Antibody design against the target Orphan protein

Target sequence: MSYPKIIIYNEEIEIAHQQSDVDCFLYGISEHEQKNVRVLEESGTYHTLLGKACQPLSADELGVYVKHYLANEGQCCLSKIQQLSPQQAFDLLAIN

Starting antibody Fv: VH: QVQLVESGGVVVQPGGSLRLSCAASGFTFSDSNMHWVRQAPGKGLEWVSLIYEGGTNTHYSDSVKGRFTISRDNSKNSLYLQMNSLRTEDTALYYCAKHNDELPKFTFSLAWGQGTLVTVSS VL: QSVLTQPPSASGTPGQRVTISCSGSSANIGGSYVNWYQHLPGTAPKLLIYSDDERPSGVPDRFSGSKSGTSASLAISGLQSEDEADYYCAARGSGRKHVFGGGTKLTVL

The two are predicted to dock like this:
């Protein structure tokens, strides 16, 4: 129930500050595919939408996904993003 | 009944700026994700931008990223699109759209306004 | 260039069945509900099919949708002259949130 959290699906990533942000991210994702959504908590733990523990992203994967998100938001100077820990991901996304 | 009324479309020169508005009624605007979608003359529909109901998360198509800014004022039931550095390829009918409230929550379906015409020409 | 591929045109005579295809990828149709819109010139687009194969109230049952893998299809049976319109598929896409097909102009001969 705690926010912010990071929502992940199909290499897409987004920070959510409230439940309605999660719902907005899920719009269009079929009910069957929602099982593949991952939630990253500030603690660094990953779980499914139903709260079951799930496979974490590697630091490389998290770095790539956050870089793509920031590029899509029009940020520049992203070449230095290589590998990210969960805490680093929250720090970068919270600024924006 | 849902009503979305776009306004602000005019003729403008390349490099210019323009702000579009969409007045919403007939639904709880603050609970709805809002979109801009455009259609260039003789072309198909192209999604332009999305703003979440909370107002903090925004998304843009690659074709407008860095030049257009979507925003909303929930107290005025209004959606906006600030368009800067306009190009001739931005000429289009611009639609305001919302997710359909009457259908299952995650079914990515839109209800549309009638559009406002933006013409970018010298 | 549209992310989802539709034929640019289709045609049929009254009473015939016409199928309009929509081809995408695992990044969009493969993970997404597919919607179809009917667009008559001078009007707002109208939702025709949602959640791959559901019809909103007021849409005749001669319109049907289907999805298989990364492709979707709209079928119109018992074709009528008022079905002449542009038809667009739509899905959730990676990085863009919402993607459309290029549209299919249906002509009723």
């Amino acid at each position: 129930m705690s926010y912010p959290k990071i929502i992940i699906y199909n290499e897409e990533i987004e920070i959510a500050h409230q439940q309605s942000d999660v719902d907005c991210f899920l719009y269009g994702i079929s009910e069957h595919e929602q099982k593949n959504v991952r939630v990253l908590e500030e603690s660094g733990t990953y779980h499914t939408l139903l709260g079951k523990a799930c496979q974490p992203l590697s630091a490389d994967e998290l770095g790539v996904y956050v870089k793509h998100y920031l590029a899509n938001e029009g940020q520049c100077c992203l070449s230095k993003i290589q590998q990210l820990s969960p805490q680093q991901a929250f720090d970068l996304l919270a600024i924006n | 009944q849902v009503q979305l009324v776009e306004s602000g479309g005019v003729v403008v020169q390349p490099g210019g700026s323009l702000r579009l508005s969409c007045a919403a009624s007939g639904f709880t605007f603050s609970d709805s994700n809002m979109h801009w979608v455009r259609q260039a003359p003789g072309k198909g529909l192209e999604w332009v931008s999305l703003i979440y109901e909370g107002g903090t998360n925004t998304h843009y198509s690659d074709s407008v990223k860095g030049r257009f800014t979507i925003s909303r004022d929930n107290s005025k039931n209004s959606l906006y699109l600030q368009m800067n550095s306009l190009r001739t390829e931005d000429t289009a009918l611009y639609y305001c759209a919302k997710h359909n409230d009457e259908l299952p929550k995650f079914t990515f379906s839109l209800a549309w306004g009638q559009g406002t015409l933006v013409t970018v020409s010298s | 260039q549209s992310v989802l591929t539709q034929p640019p045109s289709a045609s049929g005579t009254p009473g015939q069945r016409v199928t309009i295809s929509c081809s995408g990828s695992s990044a969009n149709i493969g993970g997404s509900y597919v919607n179809w819109y009917q667009h008559l010139p001078g009007t707002a687009p109208k939702l025709l099919i949602y959640s791959d194969d559901e019809r909103p109230s007021g849409v005749p049952d001669r319109f049907s949708g289907s999805k298989s893998g990364t492709s979707a299809s709209l079928a119109i049976s018992g074709l009528q002259s008022e079905d002449e319109a542009d038809y667009y598929c739509a899905a959730r896409g990676s990085g863009r949130k919402h993607v459309f097909g290029g549209g299919t102009k249906l002509t009723v001969l």

The site combined acidic strand residues (Glu12, Glu14), a helix bearing Asp21, Asp23 and Cys24, and the loop from Tyr27 to Ser30. At the start, heavy-chain CDR-H2 met Glu14 and Cys24, CDR-H3 lay against the helix and Tyr27, and light-chain CDR-L1 and CDR-L3 hydrogen-bonded to the loop backbone. Antibody residues carry the prefix H: or L: and are numbered sequentially along each chain, while target residues have no prefix. All structures and binding outcomes here were computed rather than measured, and may be mistaken.

Round 1. H:Gly54 to Ser outperformed the starting design in silico and was kept. Glycine at this CDR-H2 position had only grazed Gln18, and serine brushed Asp21 as well. A small hydroxyl group plausibly suited these polar neighbours, although such faint contact did little to explain the gain.

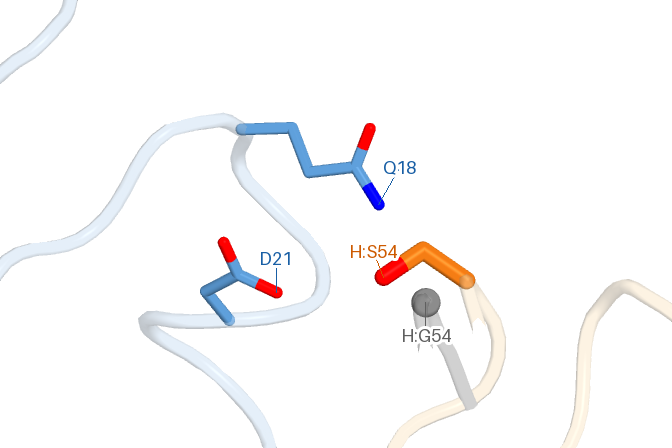
H:Gly54 to Ser near Gln18 and Asp21, with the old side chain gray, the new one orange and target residues blue. Dashes in these pictures mark polar contacts in a single prediction; a bond that most other predictions lack is treated as absent in the text.

Round 2. H:Asn57 to Lys, H:Pro104 to Lys and L:Gly31 to Ser together performed on a par with the best design so far in silico and were not kept. In CDR-H2, H:Lys57 replaced a hydrogen bond to Glu14 with a salt bridge and bonded to the Ile15 backbone. H:Lys104 in CDR-H3 merely grazed Glu31, while L:Ser31 in CDR-L1 packed against Tyr9. Gains and costs may have cancelled, but the individual effects could not be separated.

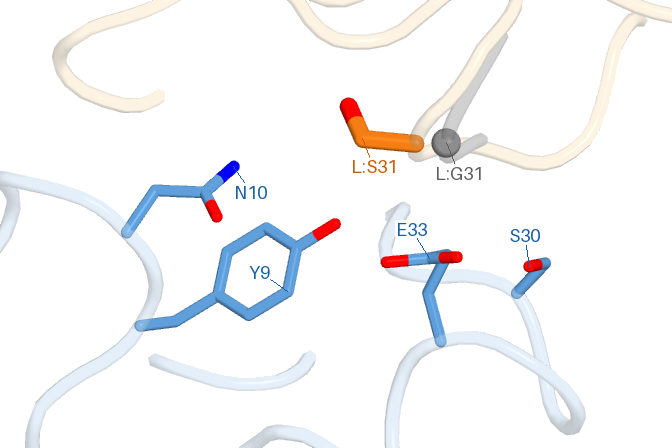
L:Gly31 to Ser with Tyr9, Asn10, Ser30 and Glu33.

Round 3. With H:Phe106 to Val, the modelled interface deteriorated sharply, and the substitution was dropped. The CDR-H3 phenylalanine had rested against Asp23, Leu26 and Tyr27 while its backbone bonded to Gly28. The variant could not be placed reliably on the target, suggesting that a short, branched side chain could not replace the ring's broad packing surface.

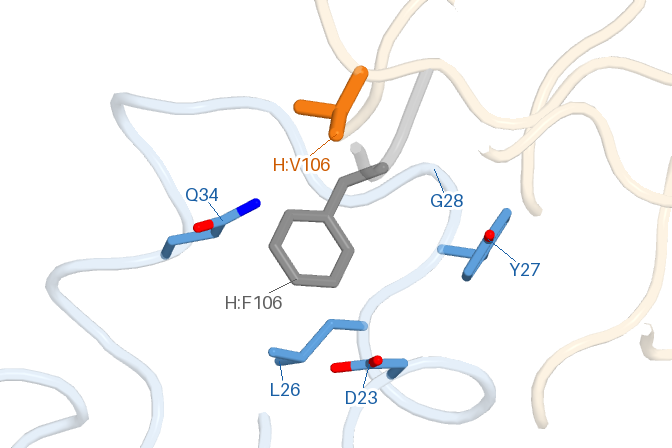
H:Phe106 to Val, laid onto the earlier design's pose, with Asp23, Leu26, Tyr27, Gly28 and Gln34.

Round 4. H:Thr56 to Arg, L:Gly95 to Leu and L:His98 to Leu improved the modelled interface, and all were carried forward. Threonine had made no lasting contact from CDR-H2, whereas the longer arginine packed against His17 and hydrogen-bonded to Gln18. In CDR-L3, position 95 gave up a backbone bond to Glu12 for a light touch on Asn72, and position 98 stayed out of steady contact. The arginine's reach offered the most visible explanation, but it was never tested alone.

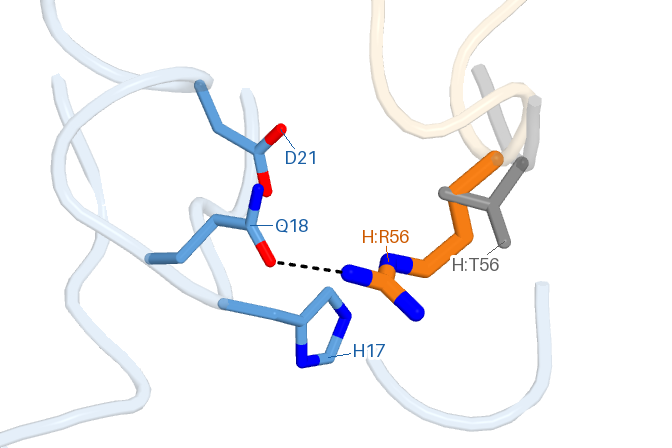
H:Thr56 to Arg with His17, Gln18 and Asp21.

Round 5. The combination of H:Asn33 to Gln, H:His59 to Leu and L:Tyr33 to Ile underperformed in silico and was discarded. H:Gln33 in CDR-H1 added packing on Tyr27, but H:Leu59 in CDR-H2 could not make the histidine's hydrogen bond to Glu14. L:Ile33 in CDR-L1 kept the backbone bond to Gly28 while losing Ile29 and Glu31. H:Phe106 also lost its packing on Asp23 and Leu26, so the cost could not be assigned to one substitution.

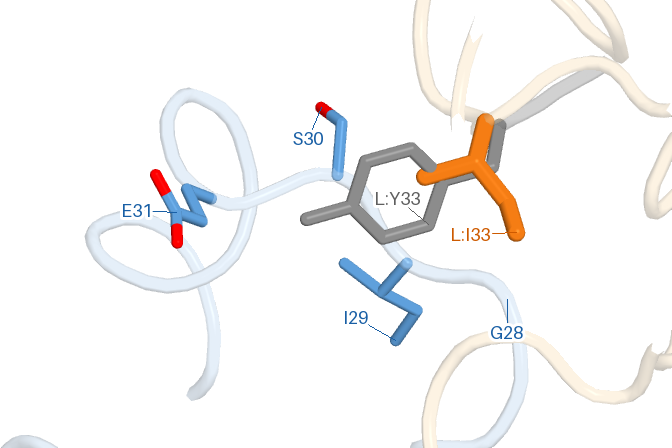
L:Tyr33 to Ile with Gly28, Ile29, Ser30 and Glu31.

Round 6. On its own, L:Gly31 to Ser underperformed the best design so far in silico, so glycine stayed. Serine preserved the backbone bond to Ser30 and added packing on Glu33. However, neighbouring L:Ser32 lost its bond to the Gly28 backbone, and H:Phe106 lost Asp23. In this background, the added side chain may have shifted how the antibody sat on the loop.

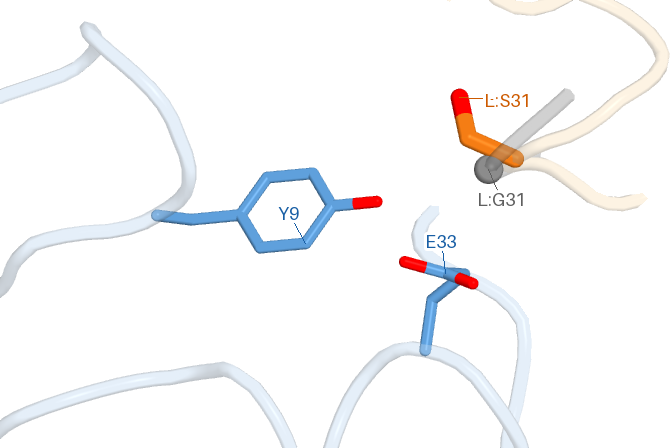
L:Gly31 to Ser with Tyr9 and Glu33.

Round 7. The modelled interface deteriorated with H:Thr58 to Ile, which was set aside. Both side chains made only marginal contact with Glu73 from CDR-H2, and H:Asn57 gained packing on Glu14. These contacts did not account for the decline.

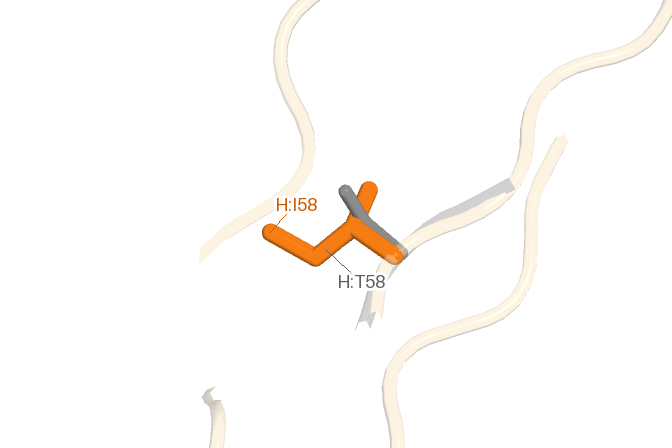
H:Thr58 to Ile, with no target residue close enough to be drawn.

Round 8. H:Asn57 to Asp underperformed by a wide margin in silico and was rejected. Asparagine had hydrogen-bonded to Glu14, whereas aspartate put a negative charge near both Glu14 and Asp21. H:Tyr52 lost Asp21, H:Arg56 lost His17, and H:His59 lost its bond to Glu14. Since the two side chains are similar in shape, charge repulsion was the likely cause of this wider loosening.

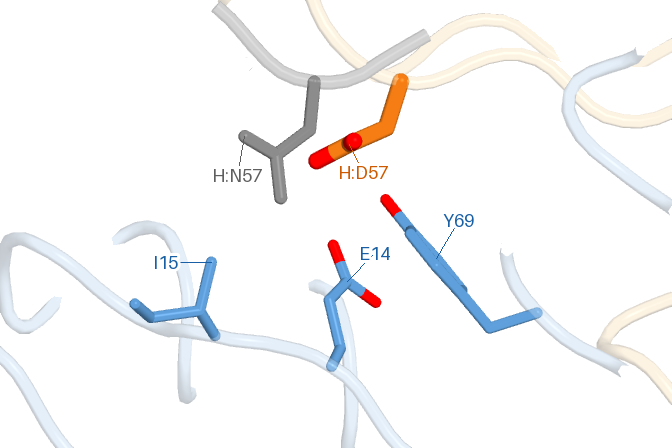
H:Asn57 to Asp with Glu14, Ile15 and Tyr69.

Round 9. After L:Arg92 to Lys, the modelled interface deteriorated, and arginine was retained. From CDR-L3, arginine had formed a salt bridge with Glu12, bonded to the backbone of Phe25 and Tyr27, and packed on Gly28 and Ile29. Lysine kept only the Gly28 packing. Positive charge alone appeared insufficient, probably because arginine's flat guanidinium group can donate hydrogen bonds across a wider span.

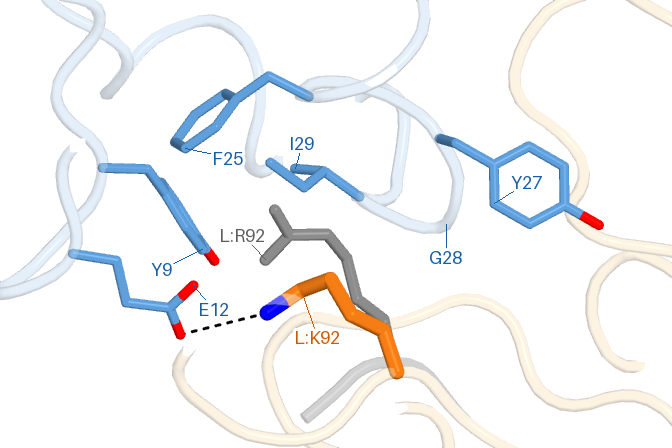
L:Arg92 to Lys with Tyr9, Glu12, Phe25, Tyr27, Gly28 and Ile29.

Round 10. Together, H:Tyr52 to Trp, L:Gly31 to Asn and L:Leu95 to Ile underperformed severely in silico, and none was kept. The CDR-H2 tyrosine had bonded to Glu14 and packed against Glu14, Asp21 and Cys24. L:Gly31 had paired with the Ser30 backbone, and L:Leu95 had skimmed Asn72. No dependable binding pose emerged. Crowding by tryptophan or asparagine was possible, but no single cause could be identified.

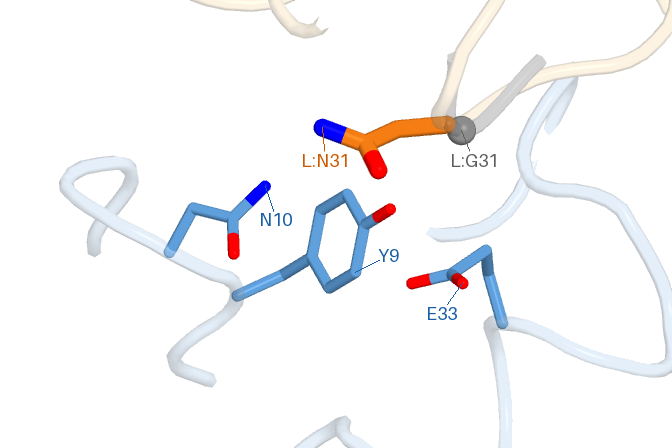
L:Gly31 to Asn with Tyr9, Asn10 and Glu33.

Round 11. H:Tyr52 to Phe also underperformed in silico and was dropped. The ring still packed against Glu14, Asp21 and Cys24, but without the hydroxyl it could not hydrogen-bond to Glu14. H:Glu53 lost its packing on Ser20, and a new bond from L:Arg96 to the Ile13 backbone did not make up the difference. This suggested that tyrosine's polar tip mattered beyond the packing of its ring.

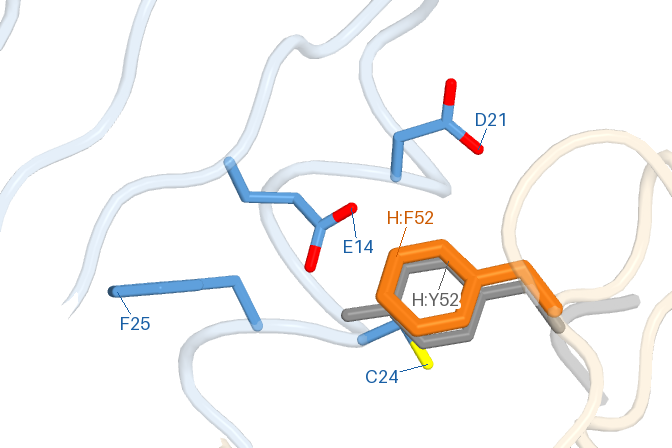
H:Tyr52 to Phe with Glu14, Asp21, Cys24 and Phe25.

Round 12. L:Ser94 to Arg left the modelled interface essentially level with the best design so far and was not adopted. The CDR-L3 serine had just brushed Glu12, while arginine reached Glu11 and formed a salt bridge. A charge pair at the edge of the site may have gained little over leaving both partners in water.

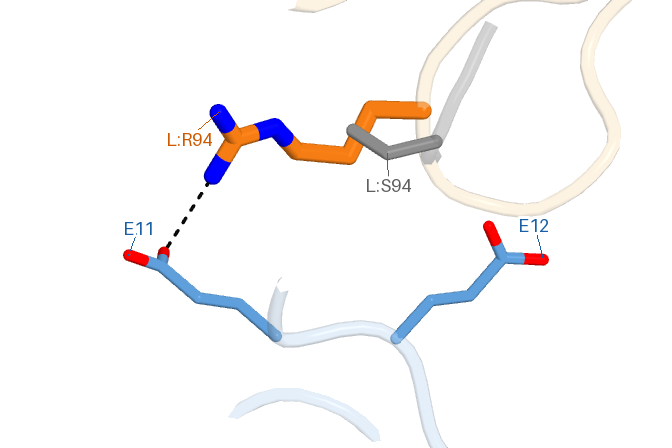
L:Ser94 to Arg with Glu11 and Glu12.

Round 13. H:Asn57 to Lys, this time alone, outperformed the best design so far in silico and took its place. Lysine traded asparagine's hydrogen bond to Glu14 for packing on that residue and a bond to Tyr69. H:Glu53 gained a bond to Gln18 and H:Phe106 reached Ile29, although the H:His59 bond to Glu14 and the L:Arg92 salt bridge were among the losses. Taken with round 8, this suggested that length and positive charge suited the acidic surroundings, even without the salt bridge seen in round 2.

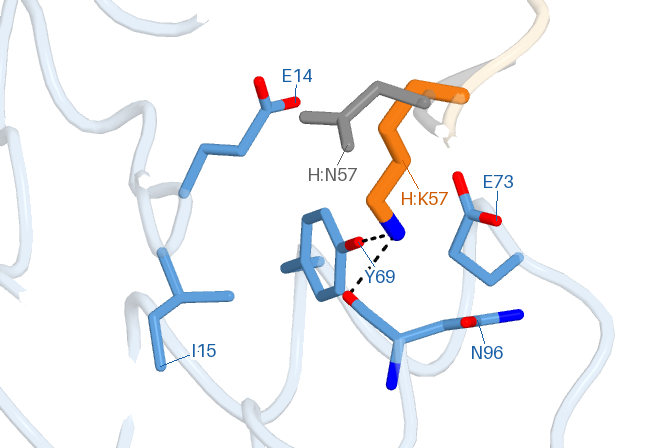
H:Asn57 to Lys with Glu14, Ile15, Tyr69, Glu73 and Asn96.

Round 14. The modelled interface deteriorated greatly with H:His99 to Asn, so histidine remained. Both residues packed against Tyr27 from CDR-H3. H:Leu50 lost Cys24 and H:Glu53 lost Gln18, but L:Arg92 regained its salt bridge and other residues gained contact with Tyr27. The histidine ring may have fitted Tyr27 better or supported its own loop, though the contacts left the size of the decline unexplained.

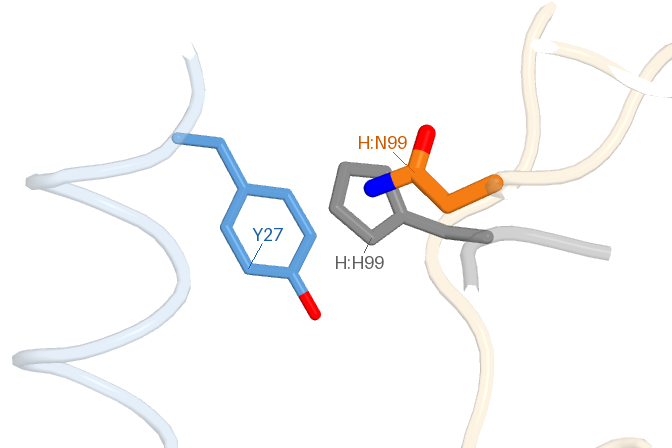
H:His99 to Asn with Tyr27.

Round 15. H:Thr107 to Ala, L:Gly31 to Ser and L:Tyr33 to Asp jointly improved the modelled interface and were kept. Position 107 in CDR-H3 had no steady contact before or after. L:Asp33 gave up tyrosine's packing along the target loop and its bond to Glu31, but held the backbone bond to Gly28. Both L:Asp33 and L:Ser31 added backbone bonds to Ser30, and the serine packed on Glu33. Because that serine had underperformed alone, its effect seemed to depend on context, perhaps on a smaller neighbour letting CDR-L1 settle against the loop.

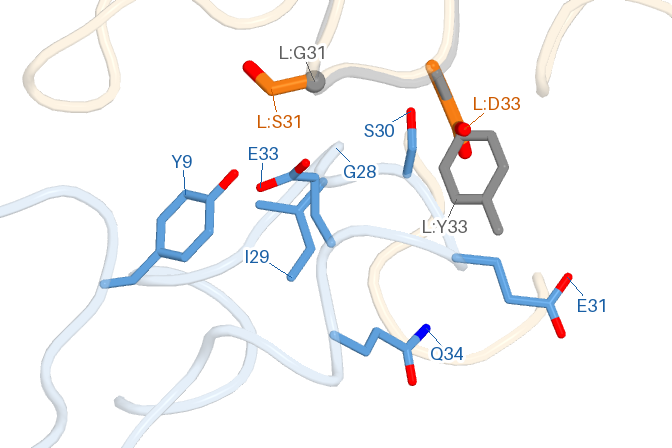
L:Gly31 to Ser and L:Tyr33 to Asp with Tyr9, Gly28, Ile29, Ser30, Glu31, Glu33 and Gln34.

The best design overall came from round 15. It combined the substitutions of rounds 1, 4, 13 and 15, had a confidently predicted interface, and far outperformed the start in silico.

Final antibody Fv: VH: QVQLVESGGVVVQPGGSLRLSCAASGFTFSDSNMHWVRQAPGKGLEWVSLIYESGRKTHYSDSVKGRFTISRDNSKNSLYLQMNSLRTEDTALYYCAKHNDELPKFAFSLAWGQGTLVTVSS VL: QSVLTQPPSASGTPGQRVTISCSGSSANIGSSDVNWYQHLPGTAPKLLIYSDDERPSGVPDRFSGSKSGTSASLAISGLQSEDEADYYCAARGSLRKLVFGGGTKLTVL

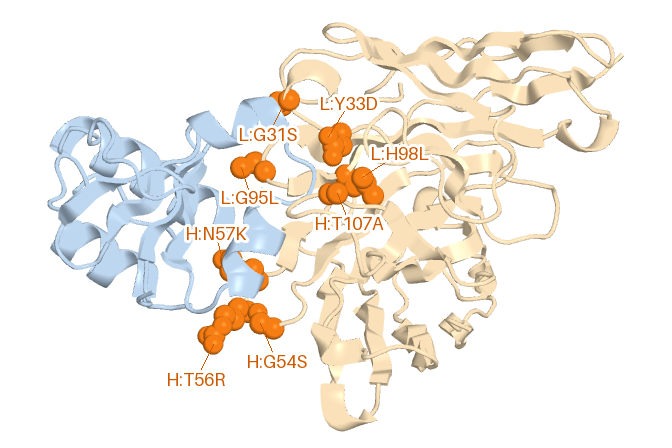
The whole final complex, with the target pale blue, the antibody pale orange and side chains that differ from the start as orange spheres.

Along the helix and Tyr27, the predictions favored rings: phenylalanine at H:106, packed against Asp23, Leu26 and Ile29 in the final model, and histidine at H:99. Around Glu14 and Asp21, they favored hydrogen-bond donors and positive charge, namely tyrosine at H:52, serine at H:54 and lysine at H:57. Arginine at H:56, introduced in a group, ended in a salt bridge with Asp21. The backbone from Phe25 to Ser30 was best served by arginine at L:92 and close hydrogen bonding from CDR-L1, where L:Ser31 and L:Asp33 were favored only as part of a combination.

The predictions argued against negative charge at H:57, smaller non-aromatic residues at H:99 or H:106, and isoleucine at H:58. Even conservative changes, such as removing the H:Tyr52 hydroxyl or replacing L:Arg92 with lysine, were disfavored, and an extra salt bridge to Glu11 brought no predicted benefit.